The target is the polymerase nucleotidyl transferase domain-containing protein.

Target sequence: MNKKNKPGHKQIIQRIVEKIKNNYNPEKIILFGSYAWGNPTKDSDIDLFIVKDTDEKPGDRQISVREILDEENALFALEPLIYTPEETEKRLKLGDGFIKKIFDKGVVVYG

Starting nanobody, the binder (numbered sequentially along the chain): QVQLVESGGGLVQPGRSLRLSCAASGYTLSGNVVAWYRQAPGKQRELVASIRSDGRIYYADSVKGRFTISRDNGKNTVYLQMNSLKPEDTAVYYCNVPWDDYWGQGTQVTVSS

Folding the sequences together gives this model.
Amino acid sequence: MNKKNKPGHKQIIQRIVEKIKNNYNPEKIILFGSYAWGNPTKDSDIDLFIVKDTDEKPGDRQISVREILDEENALFALEPLIYTPEETEKRLKLGDGFIKKIFDKGVVVYG
Amino acid sequence: QVQLVESGGGLVQPGRSLRLSCAASGYTLSGNVVAWYRQAPGKQRELVASIRSDGRIYYADSVKGRFTISRDNGKNTVYLQMNSLKPEDTAVYYCNVPWDDYWGQGTQVTVSS
């Protein structure tokens, strides 16, 4: 067995990002939480902040993203959070510490 | 050297049971998600069941209530108990560790009427 070039969680996260990019067409994806700024285990949530210009209600956005990721939902703890650009800007202007931390400490993986 | 070895497949009549085993060498299955996939001739490989290291379990709708996945960390082995087998369960069954992309060679299950 050749273990060389087996990137583990990084490769899985990149595959998830590519599926979201190609099938949901968001403006930006930011990895946050344990996989971005902590010490993740294989049971840790994969936390993704997604900026998408959409008229969908928040619950419908979750459904849309999770349908793209059927298999990954079954294998991994995925936690997508989907805001519009306007919602994101509003939260940042209001000084939302959680959203601010995502932008300050998160890893931009698309956009 | 990592090796996943599936066993327990065979030819059985509808309604019967089989227990598949996935034994690992060179790799510790505890602390990892382990999945069972199957592939029937001419079809895409499909996820059948998975067990996470924290014990959370997934089953495909087509097998829910009939199949049970379990883990024996002492034997470094994951099992798939397949009850009430149907002809549509006929496939090669593969053990997989998704995070590290390890696959076994598969074990054939044939359910013939």

All structures were computed, and each verdict on whether a replacement helped or hurt binding was a prediction rather than a measurement.

## Candidate 1: R56Y and W99Y

Together, R56Y in CDR2 and W99Y in CDR3 were predicted to be beneficial. The binder's Arg56 had made no lasting contact, and Tyr56 only grazed the target's Asn73 and Ala74. Trp99 had lain against target residues Gly8, His9, Ile12, Tyr35, Lys42, Ile46 and Phe76, whereas the smaller Tyr99 kept His9, Lys42 and Phe76 and added Thr41.

The pose shifted, letting the binder's Arg52 rest on the target's Ala74 and hydrogen-bond to the side chain and backbone of Asn73. The binder's Asn32 lost its hydrogen bond to Lys42, and Tyr37 left Glu71. The new anchoring may have outweighed these losses, though neither replacement could be credited alone. This candidate became the running best.

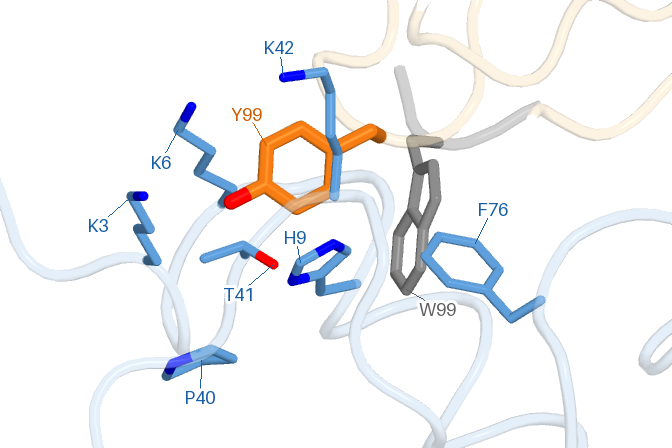
W99Y near target residues His9, Thr41, Lys42 and Phe76, with the old side chain gray, the new one orange and the target's residues blue. In every panel, a dashed line is a polar contact in that particular model; the discussion ignores those that don't recur across predictions.

## Candidate 2: Y99L

With Y99L in CDR3, predicted binding was weaker. Leucine retained the target's His9 and Phe76 but gave up Thr41 and Lys42, and the binder's Asn32 also came away from Lys42. New contacts from the binder's Arg52 to Leu75 and Phe76 did not compensate. A short, branched side chain probably could not cover this loop as a flat ring had. Tyr99 stayed.

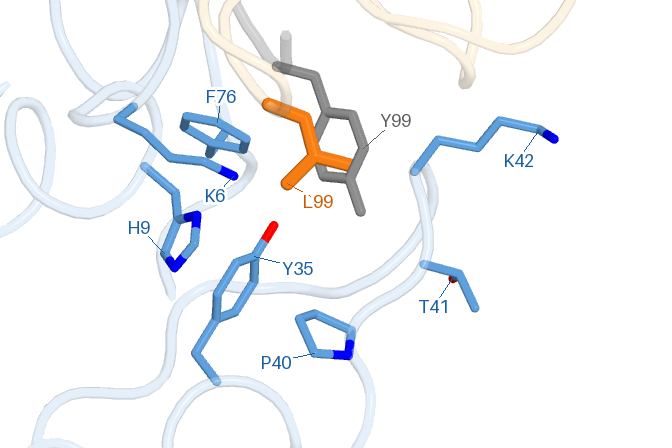
Y99L beside the target's His9, Thr41, Lys42 and Phe76.

## Candidate 3: G31N and S50R

Combining G31N in CDR1 with S50R in CDR2 was predicted to be strongly deleterious. No reliable pose emerged, and the pair was dropped. The binder's Gly31 had sat at the edge of the target's Lys42 and Asp43, while Ser50 had hydrogen-bonded to the backbone of Ala74. Arginine may have been too long for a site where serine approached the main chain so closely, but either replacement could have been responsible.

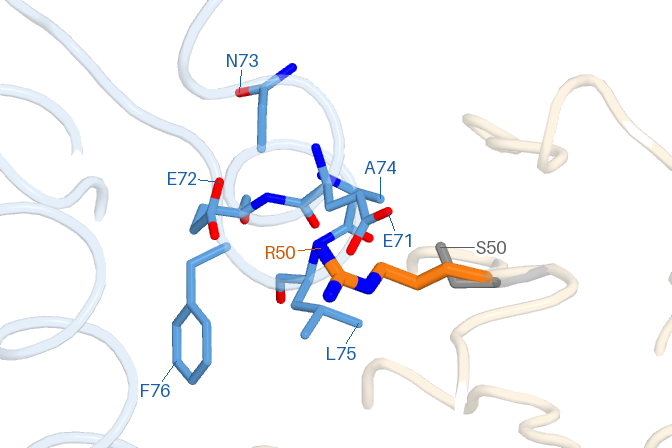
S50R laid onto the earlier design's pose, near the target's Asn73, Ala74 and Leu75.

## Candidate 4: R52Y and Y56R

The CDR2 replacements R52Y and Y56R left predicted binding much weaker. The binder's Arg52 had hydrogen-bonded to the target's Asn73 and leaned on Ala74 and Ala77, with Tyr56 lightly touching the same patch. The candidate could not be placed with confidence and was discarded. Since Arg56 had been tolerated in the starting design, losing Arg52 seemed the likelier cause: tyrosine lacks its flexible reach and multiple hydrogen-bond donors.

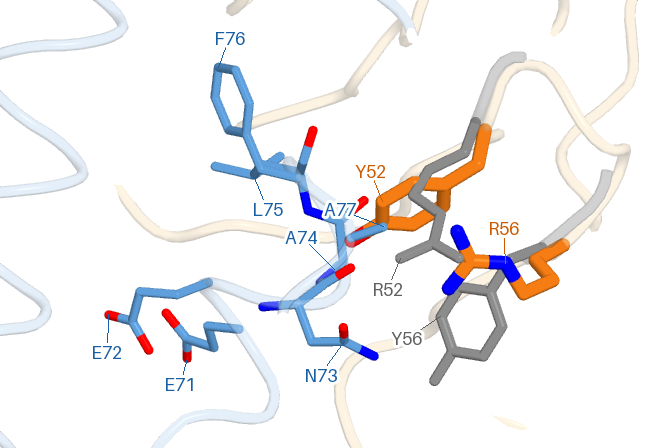
R52Y and Y56R laid onto the earlier design's pose, by the target's Asn73, Ala74 and Ala77.

## Candidate 5: G31Y and P98I

G31Y in CDR1 and P98I in CDR3 were, as a pair, predicted to be highly deleterious. The binder's Pro98 had nestled against the target's Leu75 and Phe76, but the new complex was too uncertain to interpret. Isoleucine is also nonpolar, yet it does not constrain a backbone as proline does, and tyrosine adds considerable bulk where glycine had none. Either could have reshaped its loop, and neither was kept.

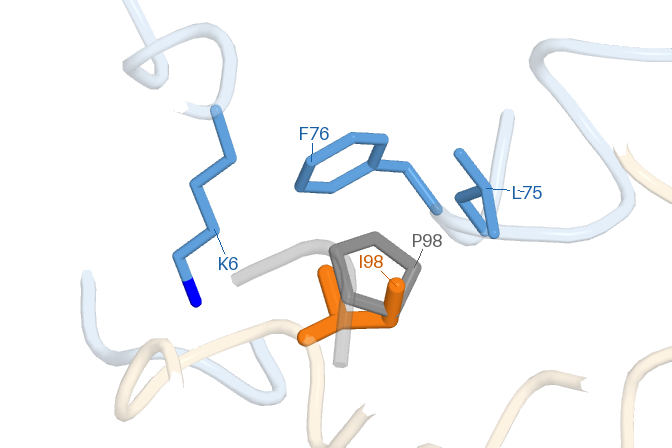
P98I with the target's Lys6, Leu75 and Phe76.

## Candidate 6: R52E and D101S

When R52E in CDR2 was paired with D101S in CDR3, predicted binding was far weaker. The binder's Asp101 had only rested against the target's Gly8, whereas Arg52 had held Asn73 through hydrogen bonds. Glutamate cannot donate such bonds, and it would bring negative charge toward a helix already carrying Asp70 and Glu71. That was a plausible cause, although no dependable pose was available and the replacements were not separated. The running best stood.

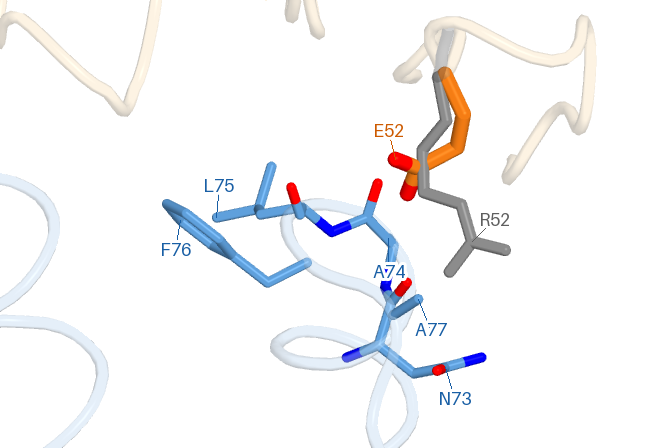
R52E laid onto the earlier design's pose, near the target's Asn73, Ala74 and Ala77.

## Candidate 7: Y56N

Y56N in CDR2 was predicted to be deleterious. Asparagine lost the light touch that tyrosine had on the target's Asn73 and Ala74. In addition, the binder's Arg52 lost its hydrogen bond to the Asn73 side chain and its contact with Ala77. The ring may therefore have mattered mainly by holding the nearby arginine in place. Tyr56 was retained.

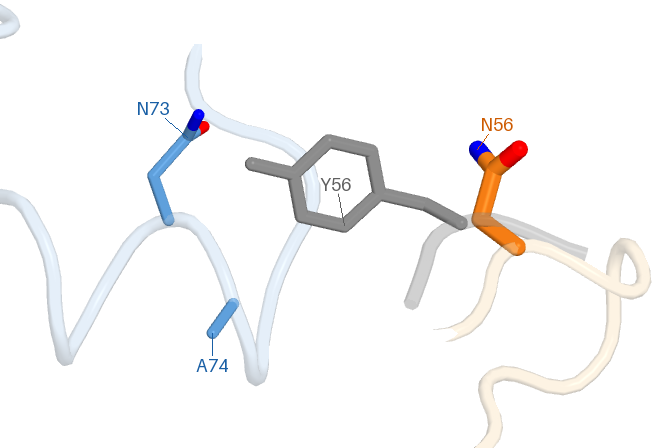
Y56N next to the target's Asn73 and Ala74.

## Candidate 8: Y99F

The CDR3 replacement Y99F was predicted to be neutral. Phenylalanine kept the target's Thr41 and Lys42 and gained Pro40, while leaving His9 and Phe76. Set beside the leucine result, this suggested that an aromatic ring against this loop mattered more than the hydroxyl group. With no clear gain, the running best kept tyrosine.

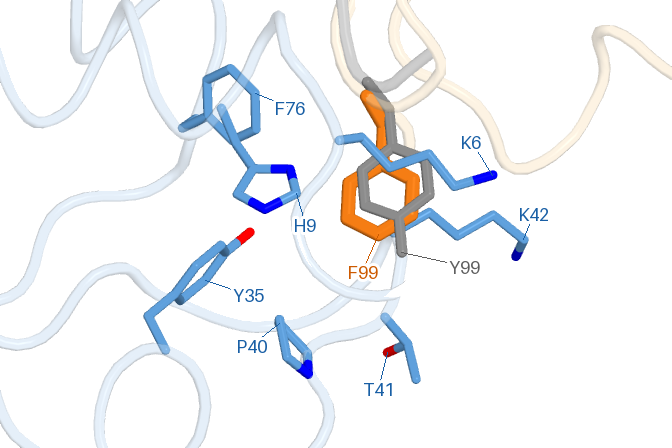
Y99F among the target's His9, Pro40, Thr41, Lys42 and Phe76.

## Candidate 9: S53D

For S53D in CDR2, predicted binding was stronger. The binder's Ser53 had hydrogen-bonded to the target's Asp43, and aspartate exchanged that bond for a close approach between negative charges, which is normally unfavorable. The local contacts thus did not explain the result. Elsewhere, the backbone of the binder's Tyr99 gained a hydrogen bond to the target's His9, so a subtle resettling may have helped. Asp53 was carried forward in the new running best.

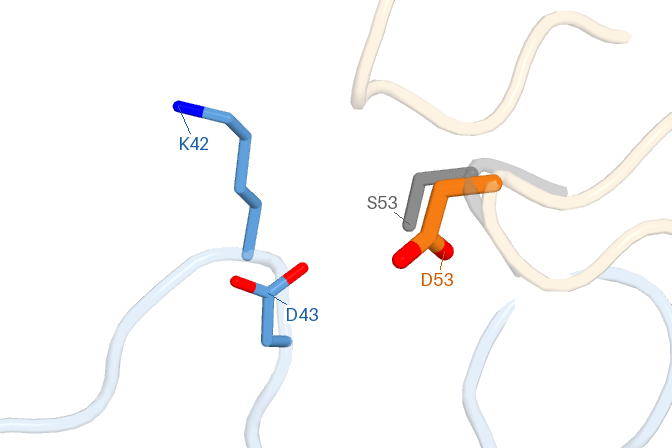
S53D alongside the target's Lys42 and Asp43.

## Candidate 10: Y58I and P98S

Making Y58I in CDR2 together with P98S in CDR3 was predicted to be severely deleterious. The binder's Tyr58 had spread across Asp70, Glu71 and Ala74 on the target's helix, and Pro98 had met Leu75 and Phe76. Isoleucine offers less flat surface than tyrosine, and serine is more polar and flexible than proline, so both patches may have suffered. No credible binding mode was found, and the pair was set aside.

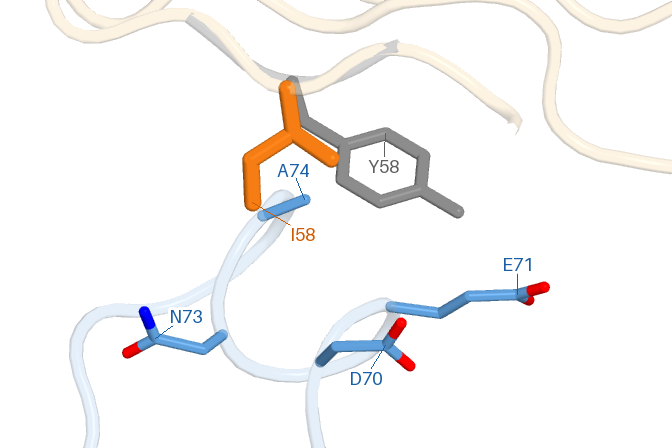
Y58I laid onto the earlier design's pose, by the target's Asp70, Glu71 and Ala74.

## Candidate 11: G31A

G31A in CDR1 made predicted binding much weaker. Like glycine, alanine merely brushed the target's Lys42 and Asp43. The losses appeared in CDR3, where the binder's Tyr99 left the target's Lys6 and His9, giving up its backbone hydrogen bond too. Position 31 may need glycine's lack of bulk or its unusual backbone freedom, which would also fit the earlier pairs containing Asn31 and Tyr31. Gly31 remained.

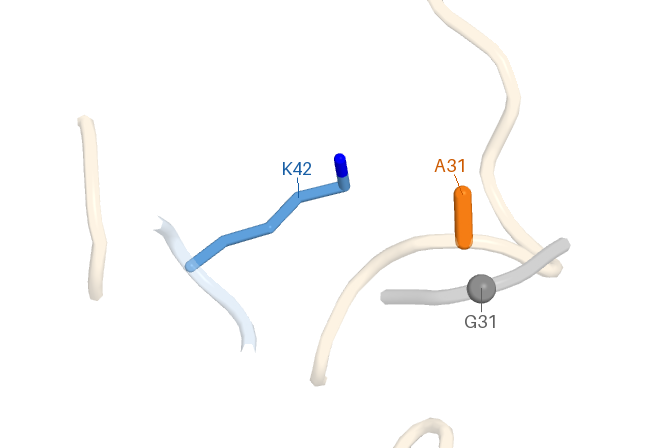
G31A near the target's Lys42.

## Candidate 12: S50T and Y58D

With both S50T and Y58D in CDR2, predicted binding was considerably weaker. The binder's Ser50 had touched the target's Ala74 and hydrogen-bonded to its backbone. Threonine preserves the hydroxyl, but its methyl group could crowd that spot. Aspartate at position 58 would remove the ring and place negative charge beside the target's Asp70 and Glu71. Repulsion seemed a reasonable explanation, though the pose was unresolved and the individual effects unknown. Neither replacement was adopted.

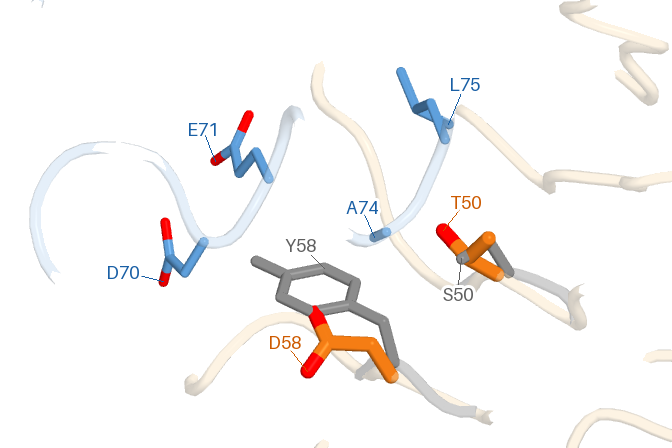
Y58D and S50T laid onto the earlier design's pose, near the target's Asp70, Glu71, Ala74 and Leu75.

## Candidate 13: Y58R and P98I

The combination of Y58R in CDR2 and P98I in CDR3 was predicted to be strongly deleterious. Arginine might have complemented the acidic residues beneath Tyr58, but the binder adopted a different pose. Arg58 lay against the target's Phe32 and formed a salt bridge with Asp47, while Ile98 met the target's Tyr83 instead of Leu75 and Phe76. These contacts apparently could not substitute for the original fit, and the running best was unchanged.

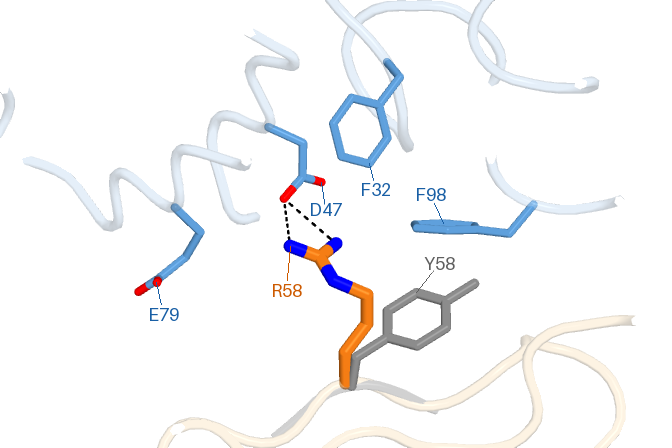
Y58R with the old binder laid onto the new pose, near the target's Phe32, Asp47, Glu79 and Phe98.

## Candidate 14: V33T

V33T in CDR1 was predicted to be beneficial. Threonine has nearly the shape of valine, with a hydroxyl in place of a methyl group, and it preserved the contact with the target's Leu75. No new hydrogen bond to the target appeared, and the binder's Tyr99 lost contact with Lys6, so the contacts left the gain unexplained. This candidate became the running best.

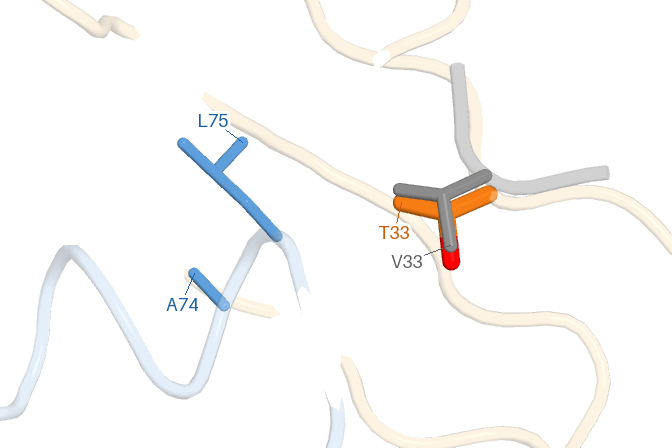
V33T beside the target's Ala74 and Leu75.

## Candidate 15: Y99D

After Y99D in CDR3, predicted binding was weaker. In the running best, Tyr99 lay against the target's His9, Thr41 and Lys42, with hydrogen bonds to His9 and the backbone of Pro40. Aspartate offered only a hydrogen bond to His9, and the binder's Ser50 also lost its packing on Ala74. The binder's Arg52 reached Leu75 and Asp101 bonded to Gln11, but these gains seemingly could not replace the ring's surface. Tyrosine was kept.

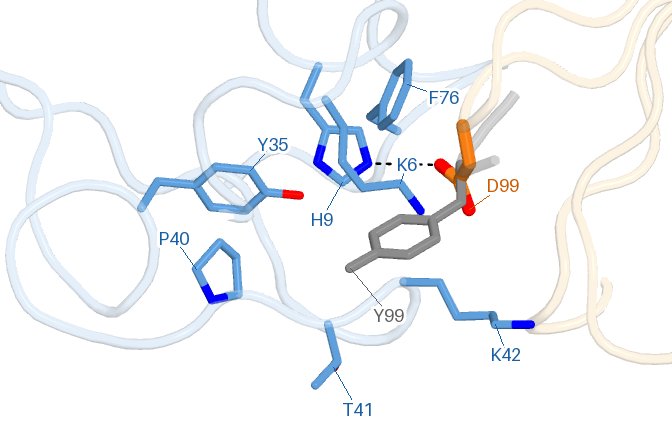
Y99D with the target's His9, Pro40, Thr41 and Lys42.

## Candidate 16: Y99K

Y99K, at the same CDR3 position, was predicted to be highly deleterious. Lysine lay along the target's Lys42 and Asp43 and formed a salt bridge with the latter, but abandoned His9, Pro40 and Thr41. The binder also lost the packing of Asn32 on Lys42 and of Ser50 on Ala74, along with the salt bridge from Asp100 to Lys6. Reaching Asp43 may have come at the expense of the wider fit, and Lys99 was not taken forward.

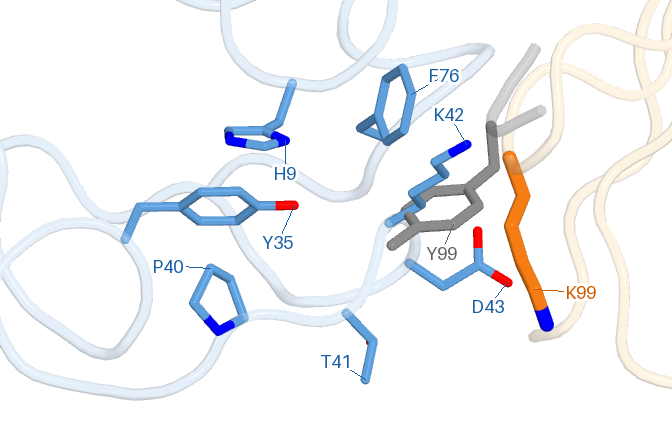
Y99K near the target's His9, Pro40, Thr41, Lys42 and Asp43.

## Candidate 17: P98Q

With P98Q in CDR3, predicted binding was far weaker. Glutamine still touched the target's Leu75 and Phe76, and the binder's Arg52 gained packing and a backbone hydrogen bond at Phe76. However, the binder's Ser50 lost its packing on Ala74, Tyr58 left Asp70, and Tyr99 lost its backbone hydrogen bond to His9. These scattered losses suggested that proline's rigidity helped seat the binder, consistent with the pairs containing Ile98 or Ser98. Pro98 stayed.

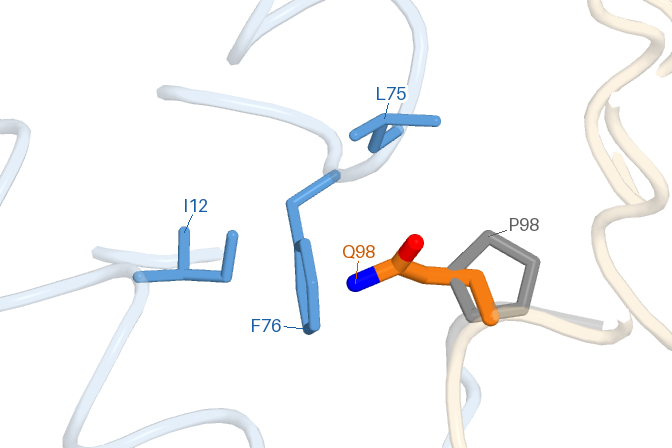
P98Q beside the target's Ile12, Leu75 and Phe76.

## What this target wants from a binder

The best design overall was candidate 14, carrying V33T, S53D, R56Y and W99Y. Its interface was modelled with confidence, and its predicted binding was far stronger than that of the starting nanobody.

Final sequence: QVQLVESGGGLVQPGRSLRLSCAASGYTLSGNTVAWYRQAPGKQRELVASIRDDGYIYYADSVKGRFTISRDNGKNTVYLQMNSLKPEDTAVYYCNVPYDDYWGQGTQVTVSS

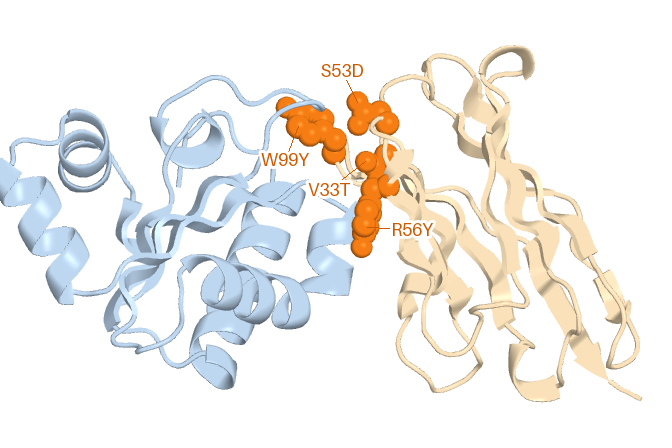
The whole final complex, with the target pale blue, the binder pale orange and the side chains that differ from the start as orange spheres.

Along the target's helix from Asp70 to Leu75, the predictions favored a small hydroxyl at binder position 50 to reach the Ala74 backbone, a long hydrogen-bond donor at 52 to hold Asn73, and a broad ring at 58. Those preferences rested on paired replacements and so were less certain. Tyr56 appeared to support Arg52, while the binder's Thr33, Leu47 and Pro98 gathered around the target's Leu75.

At the target's His9 and the loop from Pro40 to Lys42, the predictions favored tyrosine or phenylalanine at binder position 99, with Asn32 against Lys42 and Asp100 paired with Lys6. They also preferred Asp53 and Thr33, for reasons the contacts did not reveal. They argued against adding a side chain at Gly31, exchanging the rigid Pro98, or putting an aliphatic or charged residue at 99, even one that gained a salt bridge.